The starting design was a 76-residue helical minibinder set against an FHA domain-containing protein from Pseudomonadota.

Target: MTQPRATLQAMTPEAEQASGTQSIPINNLPFRVGREARLGMDKGNLVIKERRKLDHSPNNDIYLIDHGKPLNISREHFLIEKDGNGGYKLVDRGSACGTQVGNNSVGGRDQGGDCPLLPGTVIIIGTPSSPYIYKFTIED

Starting binder: GLFDDLERLFRRFFTPRNAATLRQLFEEESRGGMTEREFLDLMRYATAFSVENGLITEAQADEIVREAQKVWRRNQ

A model of the two together, with the target as the first chain:
């Protein structure tokens, strides 16, 4: 049985810079996406955190660097998973700014939510004005 | 050099401890090389995080980024 090869393709320079690549392979499901967090706070002081993808307990499968003012990408933003019928769905993990999935707004204000995810769908990470735009593609 | 100048810049806006932490971030992230774009992107990330957590204002973040570019360029 051949498993389709899914990718997220960066549609903007900002998205490409955030991921460090134009094409993000989705090598496992669920595939978790969220903001890179190299800095943290500990009792009012800045601390350096290890990159989460090198951590033994990663919270994302890919970490995006958000350069925005304001930020659009939450640390645990969304995931992609199989829907049980050979298709895919996107799950907003309680993001502050939400996720735009084609013409659908999912999540925002920590609500979370989910919707179907079809090949060719454009995903905007954050509000509709967010520059972090990817296209979900499937290759046979 | 660059990192001494960066720590000096950071000490204008942050506590000595936080300035040293920020310097360390840039030292770690620059291993293996860093372009001006990558440097400024990291600077924007670090200052945005600091604004989000109340350590500096947005105006201070903008000033830091502008000054950091000058620091970068004079250390090339």
């Amino acid at each position: 049985m051949t498993q389709p090869r899914a990718t997220l393709q960066a549609m903007t320079p900002e998205a490409e810079q955030a991921s460090g690549t134009q094409s993000i392979p989705i090598n496992n499901l669920p595939f978790r996406v969220g903001r890179e967090a190299r800095l943290g706070m500990d009792k009012g002081n800045l601390v350096i955190k290890e990159r989460r993808k090198l951590d033994h307990s990663p919270n994302n499968d890919i970490y995006l660097i958000d350069h925005g003012k304001p930020l659009n990408i939450s640390r645990e933003h969304f995931l992609i998973e199989k829907d049980g019928n050979g298709g895919y769905k996107l799950v907003d993990r309680g993001s502050a700014c939400g996720t735009q999935v084609g013409n659908n707004s999912v999540g925002g204000r920590d609500q979370g939510g989910d919707c179907p995810l079809l090949p060719g769908t454009v995903i905007i990470i954050g509000t509709p004005s967010s520059p972090y735009i990817y296209k979900f593609t499937i290759e046979d | 050099g660059l990192f001494d100048d960066l720590e000096r810049l950071f000490r204008r806006f942050f506590t000595p401890r936080n300035a040293a932490t920020l310097r360390q971030l840039f030292e770690e992230e620059s291993r293996g090389g860093m372009t001006e774009r990558e440097f400024l992107d990291l600077m924007r990330y670090a200052t945005a995080f600091s604004v989000e957590n109340g350590l500096i204002t947005e105006a201070q973040a903008d000033e830091i980024v502008r000054e950091a570019q000058k620091v970068w360029r004079r250390n090339q």

The binder's second helix lay along target residues N45 to I48 and formed salt bridges with R38 and R51, while its third helix covered the target's strand from L39 to M41. All structures and binding outcomes here are computational estimates, with no measurement behind them. Each round mutated the best design so far, called the reference.

## Round 1: R17->A/N18->S/D41->A

On helix 2, R17 rested against target N45 and N18 hydrogen-bonded to the backbone of target L46. On helix 3, D41 touched target H67. The modelled interface improved, and this became the reference. S18 kept the backbone bond and added one to target N45, while both alanines made only glancing contact. Binder T15 and T21 gained hydrogen bonds too. Smaller side chains may have let the binder settle closer, though no single mutation can be credited.

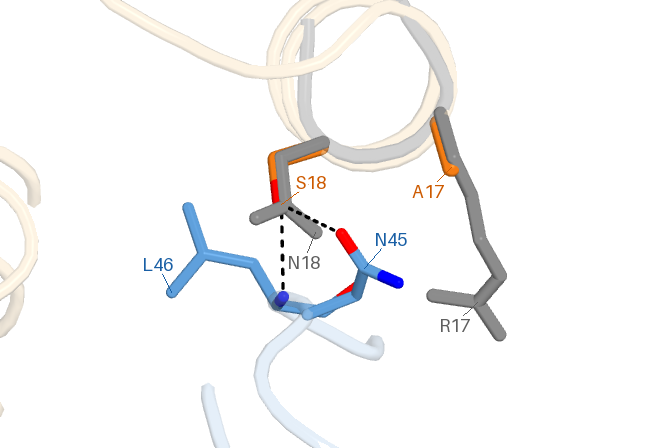
N18->S and R17->A beside target N45 and L46, with old side chains gray, new ones orange and target residues blue. The close-ups each come from a single predicted structure, whose polar contacts are dashed; a bond that most other predictions lack is treated as absent in the text.

## Round 2: F49->I

F49, on helix 3, covered target L39, G40, M41 and L46. The mutation was predicted to be helpful and was kept. The binder shifted, with I49 meeting target I65 and binder M34 reaching target P58. The more compact hydrophobe probably allowed a better overall seating.

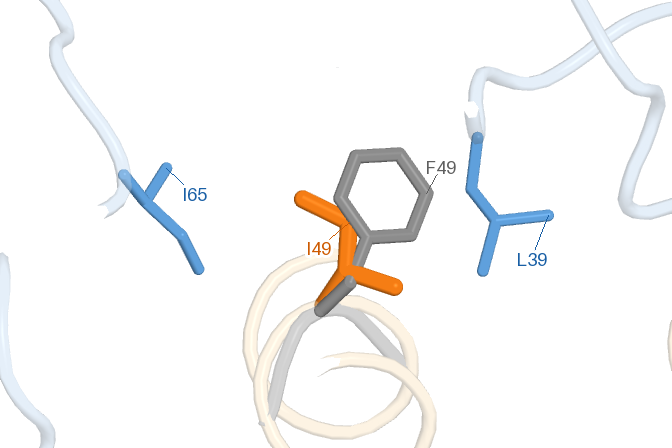
F49->I with target L39 and I65.

## Round 3: Q24->E

Q24, on helix 2, leaned on target I48. The variant was predicted to bind far worse and was dropped. E24 retained that contact and gained a salt bridge to target R51, while binder R37 lost a hydrogen bond to target N28. These contacts do not readily explain so large a loss.

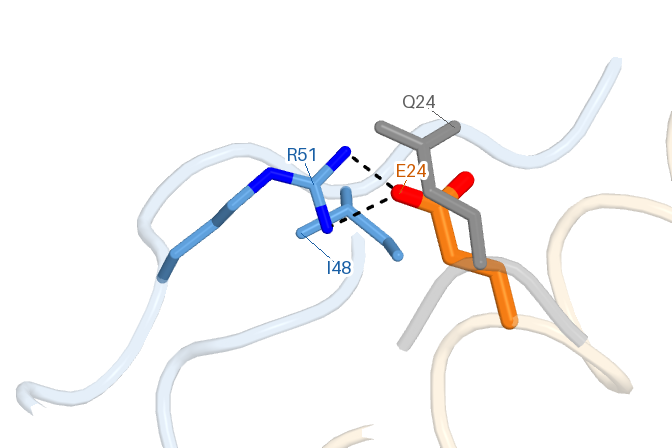
Q24->E with target I48 and R51.

## Round 4: S18->N/S30->G/A41->D

S18 bonded to target N45 and L46, S30 on helix 2 had no consistent partner, and A41 now sat against target D61 and Y63. The modelled interface deteriorated sharply, so the reference stood. The binder could not be placed reliably. Aspartate near target D61 could be repelled, and glycine may loosen the helix.

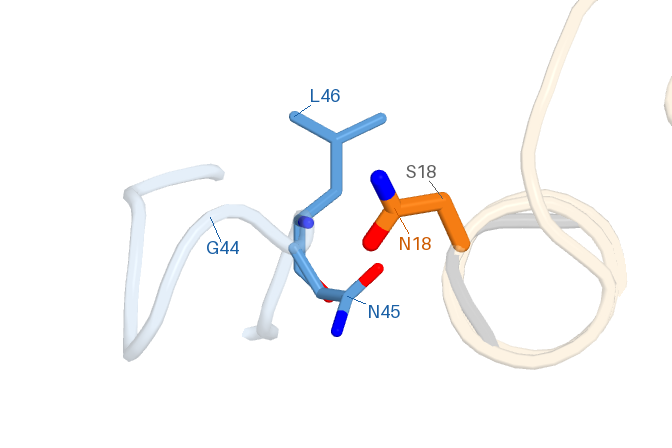
S18->N overlaid on the reference pose, near target G44, N45 and L46.

## Round 5: T21->L/E38->D

T21, on helix 2, lay against target L46 to I48 and bonded to the L46 backbone. E38, on helix 3, paired with target R32 and touched P58. Together the mutations were expected to hurt badly and were discarded. No dependable pose emerged. Leucine may be too bulky against the strand, and aspartate too short for the salt bridge.

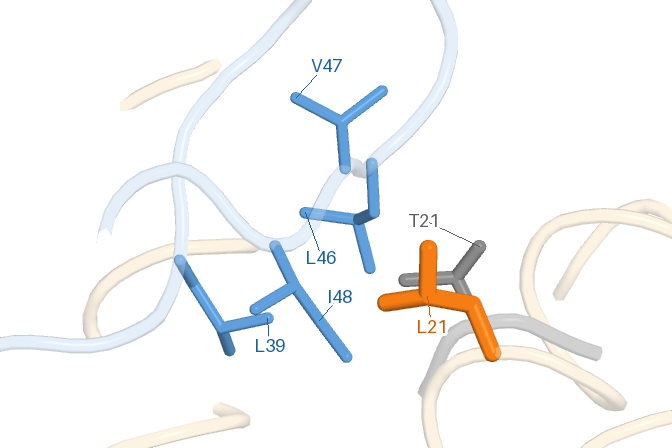
T21->L with target L39, L46, V47 and I48.

## Round 6: S18->N/A41->D

These reversions replaced the serine bonded to target N45 and L46 and the alanine against target D61 and Y63, leaving binder S30 alone. Predicted binding was much worse, and the reference held. In a shifted pose, N18 bonded to target L46 but not N45, and D41 merely grazed target Q17 and H67. The pair was therefore damaging even without round 4's glycine, probably by preventing a close fit.

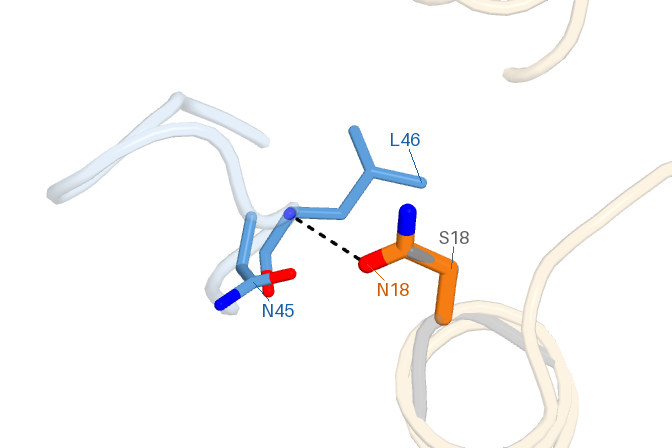
S18->N with target N45 and L46.

## Round 7: A41->V

This time only the alanine facing target D61 and Y63 changed. Valine was predicted to be very harmful and was not kept. It scarcely reached Y63, and binder M34 and R37 lost target P58 and N28, respectively. The site seems too tight for a branched side chain, which may lift this end of helix 3.

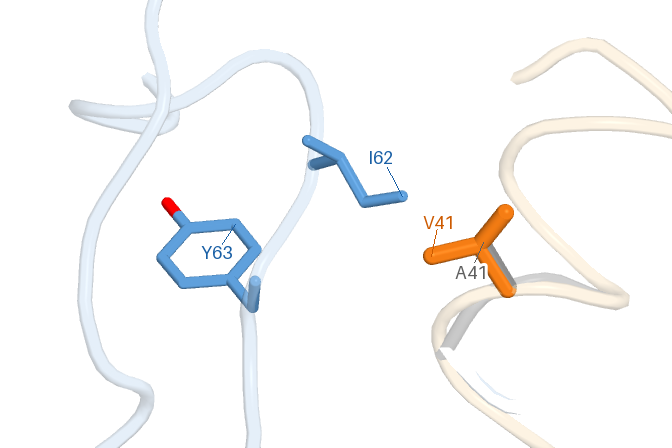
A41->V with target I62 and Y63.

## Round 8: T21->A/N53->Y

T21 contacted target L46 to I48, and N53, on helix 3, touched only target M41. The variant was predicted to bind better and became the reference. A21 gave up its hydrogen bond but stayed on target L46. Y53 bonded to the backbone of target L39 and covered G40, M41 and L46, while binder L25 and L42 gained packing. The tyrosine plausibly outweighed the lost bond, although alanine may itself have eased the fit.

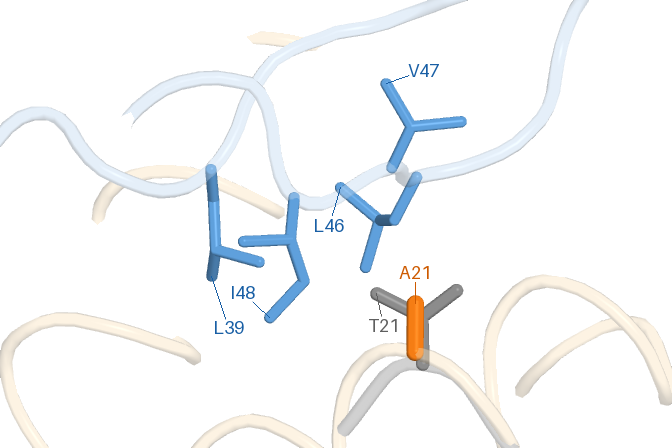
T21->A with target L39, L46, V47 and I48.

## Round 9: Y53->W/L55->W

Y53 held the backbone of target L39, and L55, in the following loop, rested on target M41 and L46. With two tryptophans the modelled interface deteriorated greatly, and neither was retained. W53 still packed but lacked the hydrogen bond, and W55 lay against target G44 and N45 instead. The larger rings apparently fitted this hydrophobic patch less well.

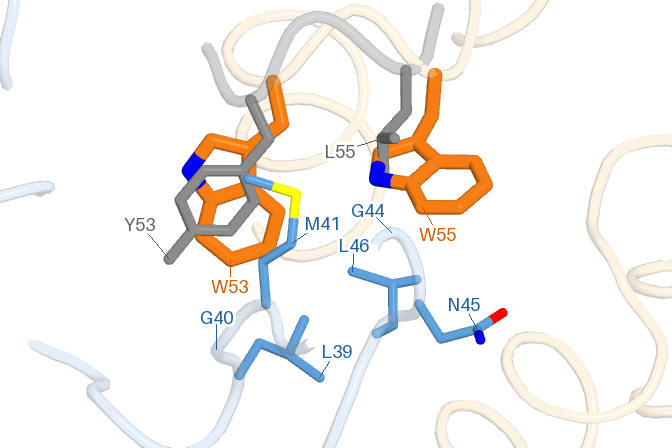
Y53->W/L55->W with target L39 to M41 and G44 to L46.

## Round 10: G32->Y/L42->Q

G32, in the loop after helix 2, brushed target H56 and S57, while L42 on helix 3 touched target Y63. The pair was expected to hurt severely and was set aside. There was no trustworthy pose to inspect. Tyrosine might crowd the target loop or strain a turn suited to glycine, and glutamine makes a hydrophobic position polar.

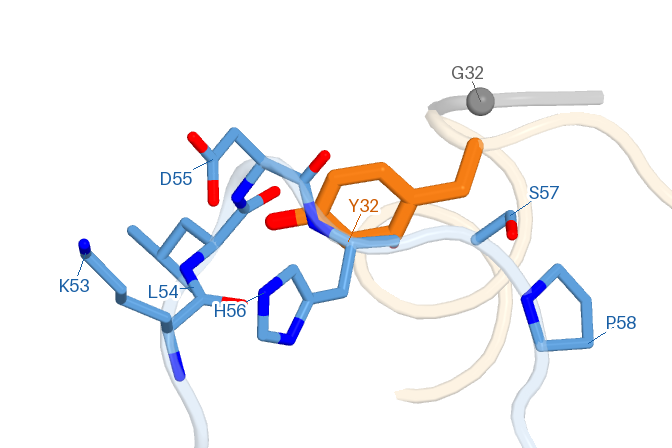
G32->Y overlaid on the reference pose, beside target K53 to P58.

## Round 11: L22->P/I49->V

L22, on helix 2, touched target L46, and I49 by now spanned target L39 and I65. Binding was predicted to be far worse, leaving the reference unchanged. P22 still met target L46, but V49 hardly reached the surface, the pose moved, and both hydrogen bonds to target N45 disappeared. Proline probably distorted the helix, and valine may have been too short.

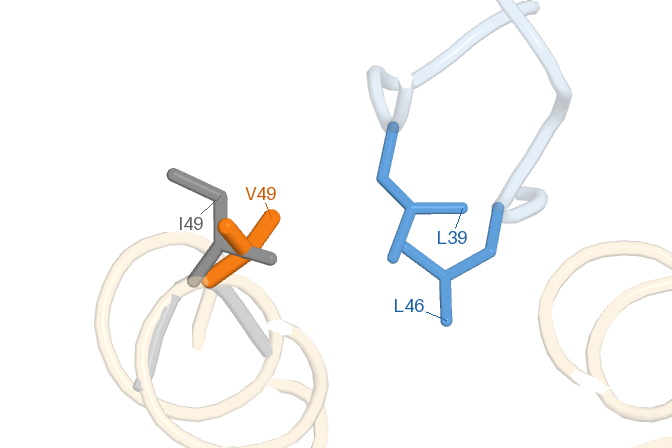
I49->V with target L39 and L46.

## Round 12: L25->V/G32->A/L42->A

L25, on helix 2, nestled against target R38, L39 and I48. G32 skimmed target H56 and S57, and L42 met target Y63. The combination was predicted to be highly harmful and was rejected. Its placement was uncertain, but shortening two leucines likely removed packing, and the loop may need glycine's flexibility.

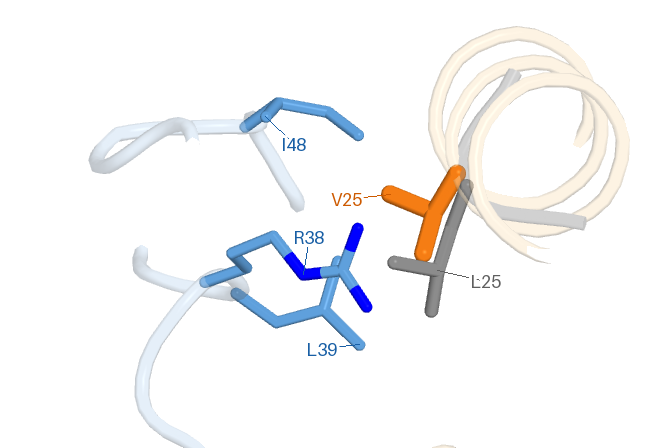
L25->V overlaid on the reference pose, with target R38, L39 and I48.

## Round 13: L25->A/E38->L

L25 sat among target R38, L39 and I48, and E38 formed the salt bridge to target R32. The modelled interface deteriorated steeply, so both original residues stayed. Again no pose was convincing. Lost hydrophobic bulk, a lost charge pair, or both could be responsible.

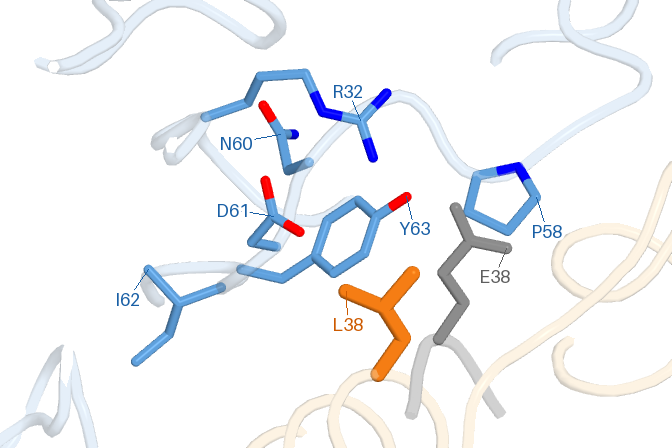
E38->L with target R32, P58 and N60 to Y63.

## Round 14: A41->G/I49->V

Each mutation removed one carbon, from A41 against target Y63 and from I49 against target L39 and I65. The variant was predicted to bind much worse and was dropped. G41 lost target Y63, V49 kept only target L39, and binder M34 and R37 lost their contacts with target P58 and N28. Helix 3 seems to tolerate underfilling poorly.

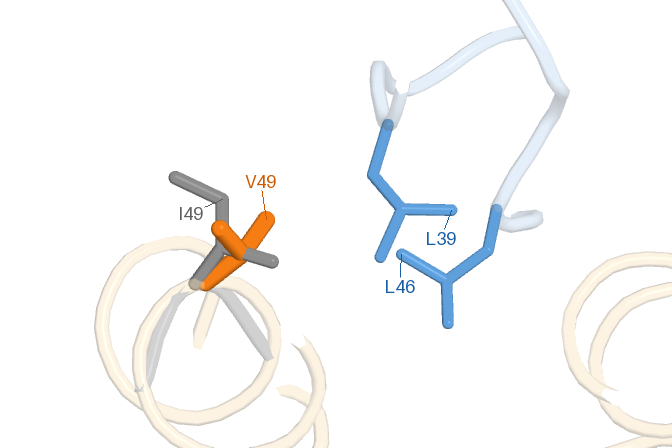
I49->V beside target L39 and L46.

## Round 15: Y45->R

Y45, on helix 3, lay among target E36, L39, Y63 and I65 and bonded to the backbone of R38 and L39. Arginine was expected to hurt greatly and was not adopted. It formed a salt bridge with target E36 and still touched Y63, but lost both backbone bonds and the L39 and I65 packing. One charge pair apparently could not replace tyrosine's ring and hydroxyl.

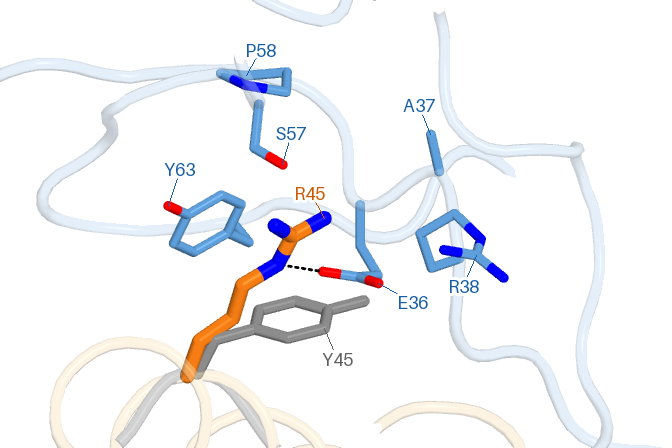
Y45->R with target E36, A37, R38, S57, P58 and Y63.

## Round 16: E29->Y/W72->Y

E29, on helix 2, paired with target R38, whereas W72 on helix 4 had no lasting target contact. The mutations were expected to help, and both were kept. Y29 hydrogen-bonded to target E36 and packed against E36, R38, S57 and P58, while binder E28 still paired with target R38. Y72 stayed off the interface, making Y29 the likelier cause, though it was not tested alone.

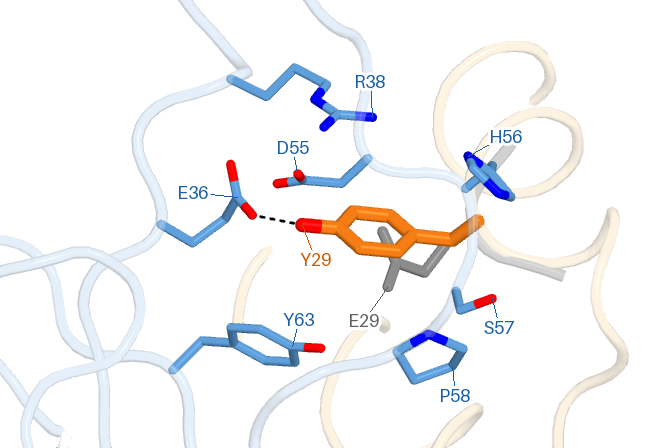
E29->Y with target E36, R38, D55 to P58 and Y63.

## What the predictions favor

The best design came from round 16 and was predicted to bind far better than the start, with a confidently modelled interface. It carried R17->A/N18->S/T21->A/E29->Y/D41->A/F49->I/N53->Y/W72->Y.

Final binder: GLFDDLERLFRRFFTPASAAALRQLFEEYSRGGMTEREFLALMRYATAISVEYGLITEAQADEIVREAQKVYRRNQ

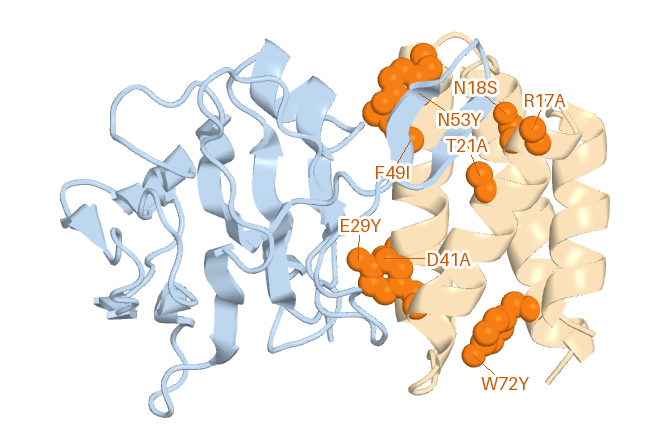
The final complex, with the target pale blue, the binder pale orange and side chains that differ from the start as orange spheres.

The predictions favor a binder that covers target L39, M41, L46, Y63 and I65 while hydrogen-bonding to exposed backbone at R38, L39 and L46. Single mutations give the clearest guidance for the binder: tyrosine at 45 for packing and backbone bonds, a small alanine at 41, a compact isoleucine at 49, and neutral glutamine over glutamate at 24.

Combined mutations suggest, less firmly, serine at binder position 18 to bond with target N45 and L46, a small residue at 21, leucines at 25 and 55, and tyrosines at 29 and 53 that both pack and hydrogen-bond. They also support keeping binder G32 in the loop and E38 opposite target R32.

The models disfavor proline within helix 2, paired tryptophans at 53 and 55, and shortening hydrophobes that already fit. New salt bridges did not rescue either variant that introduced one at 24 or 45, so close fit and backbone hydrogen bonds look like better priorities than added charge.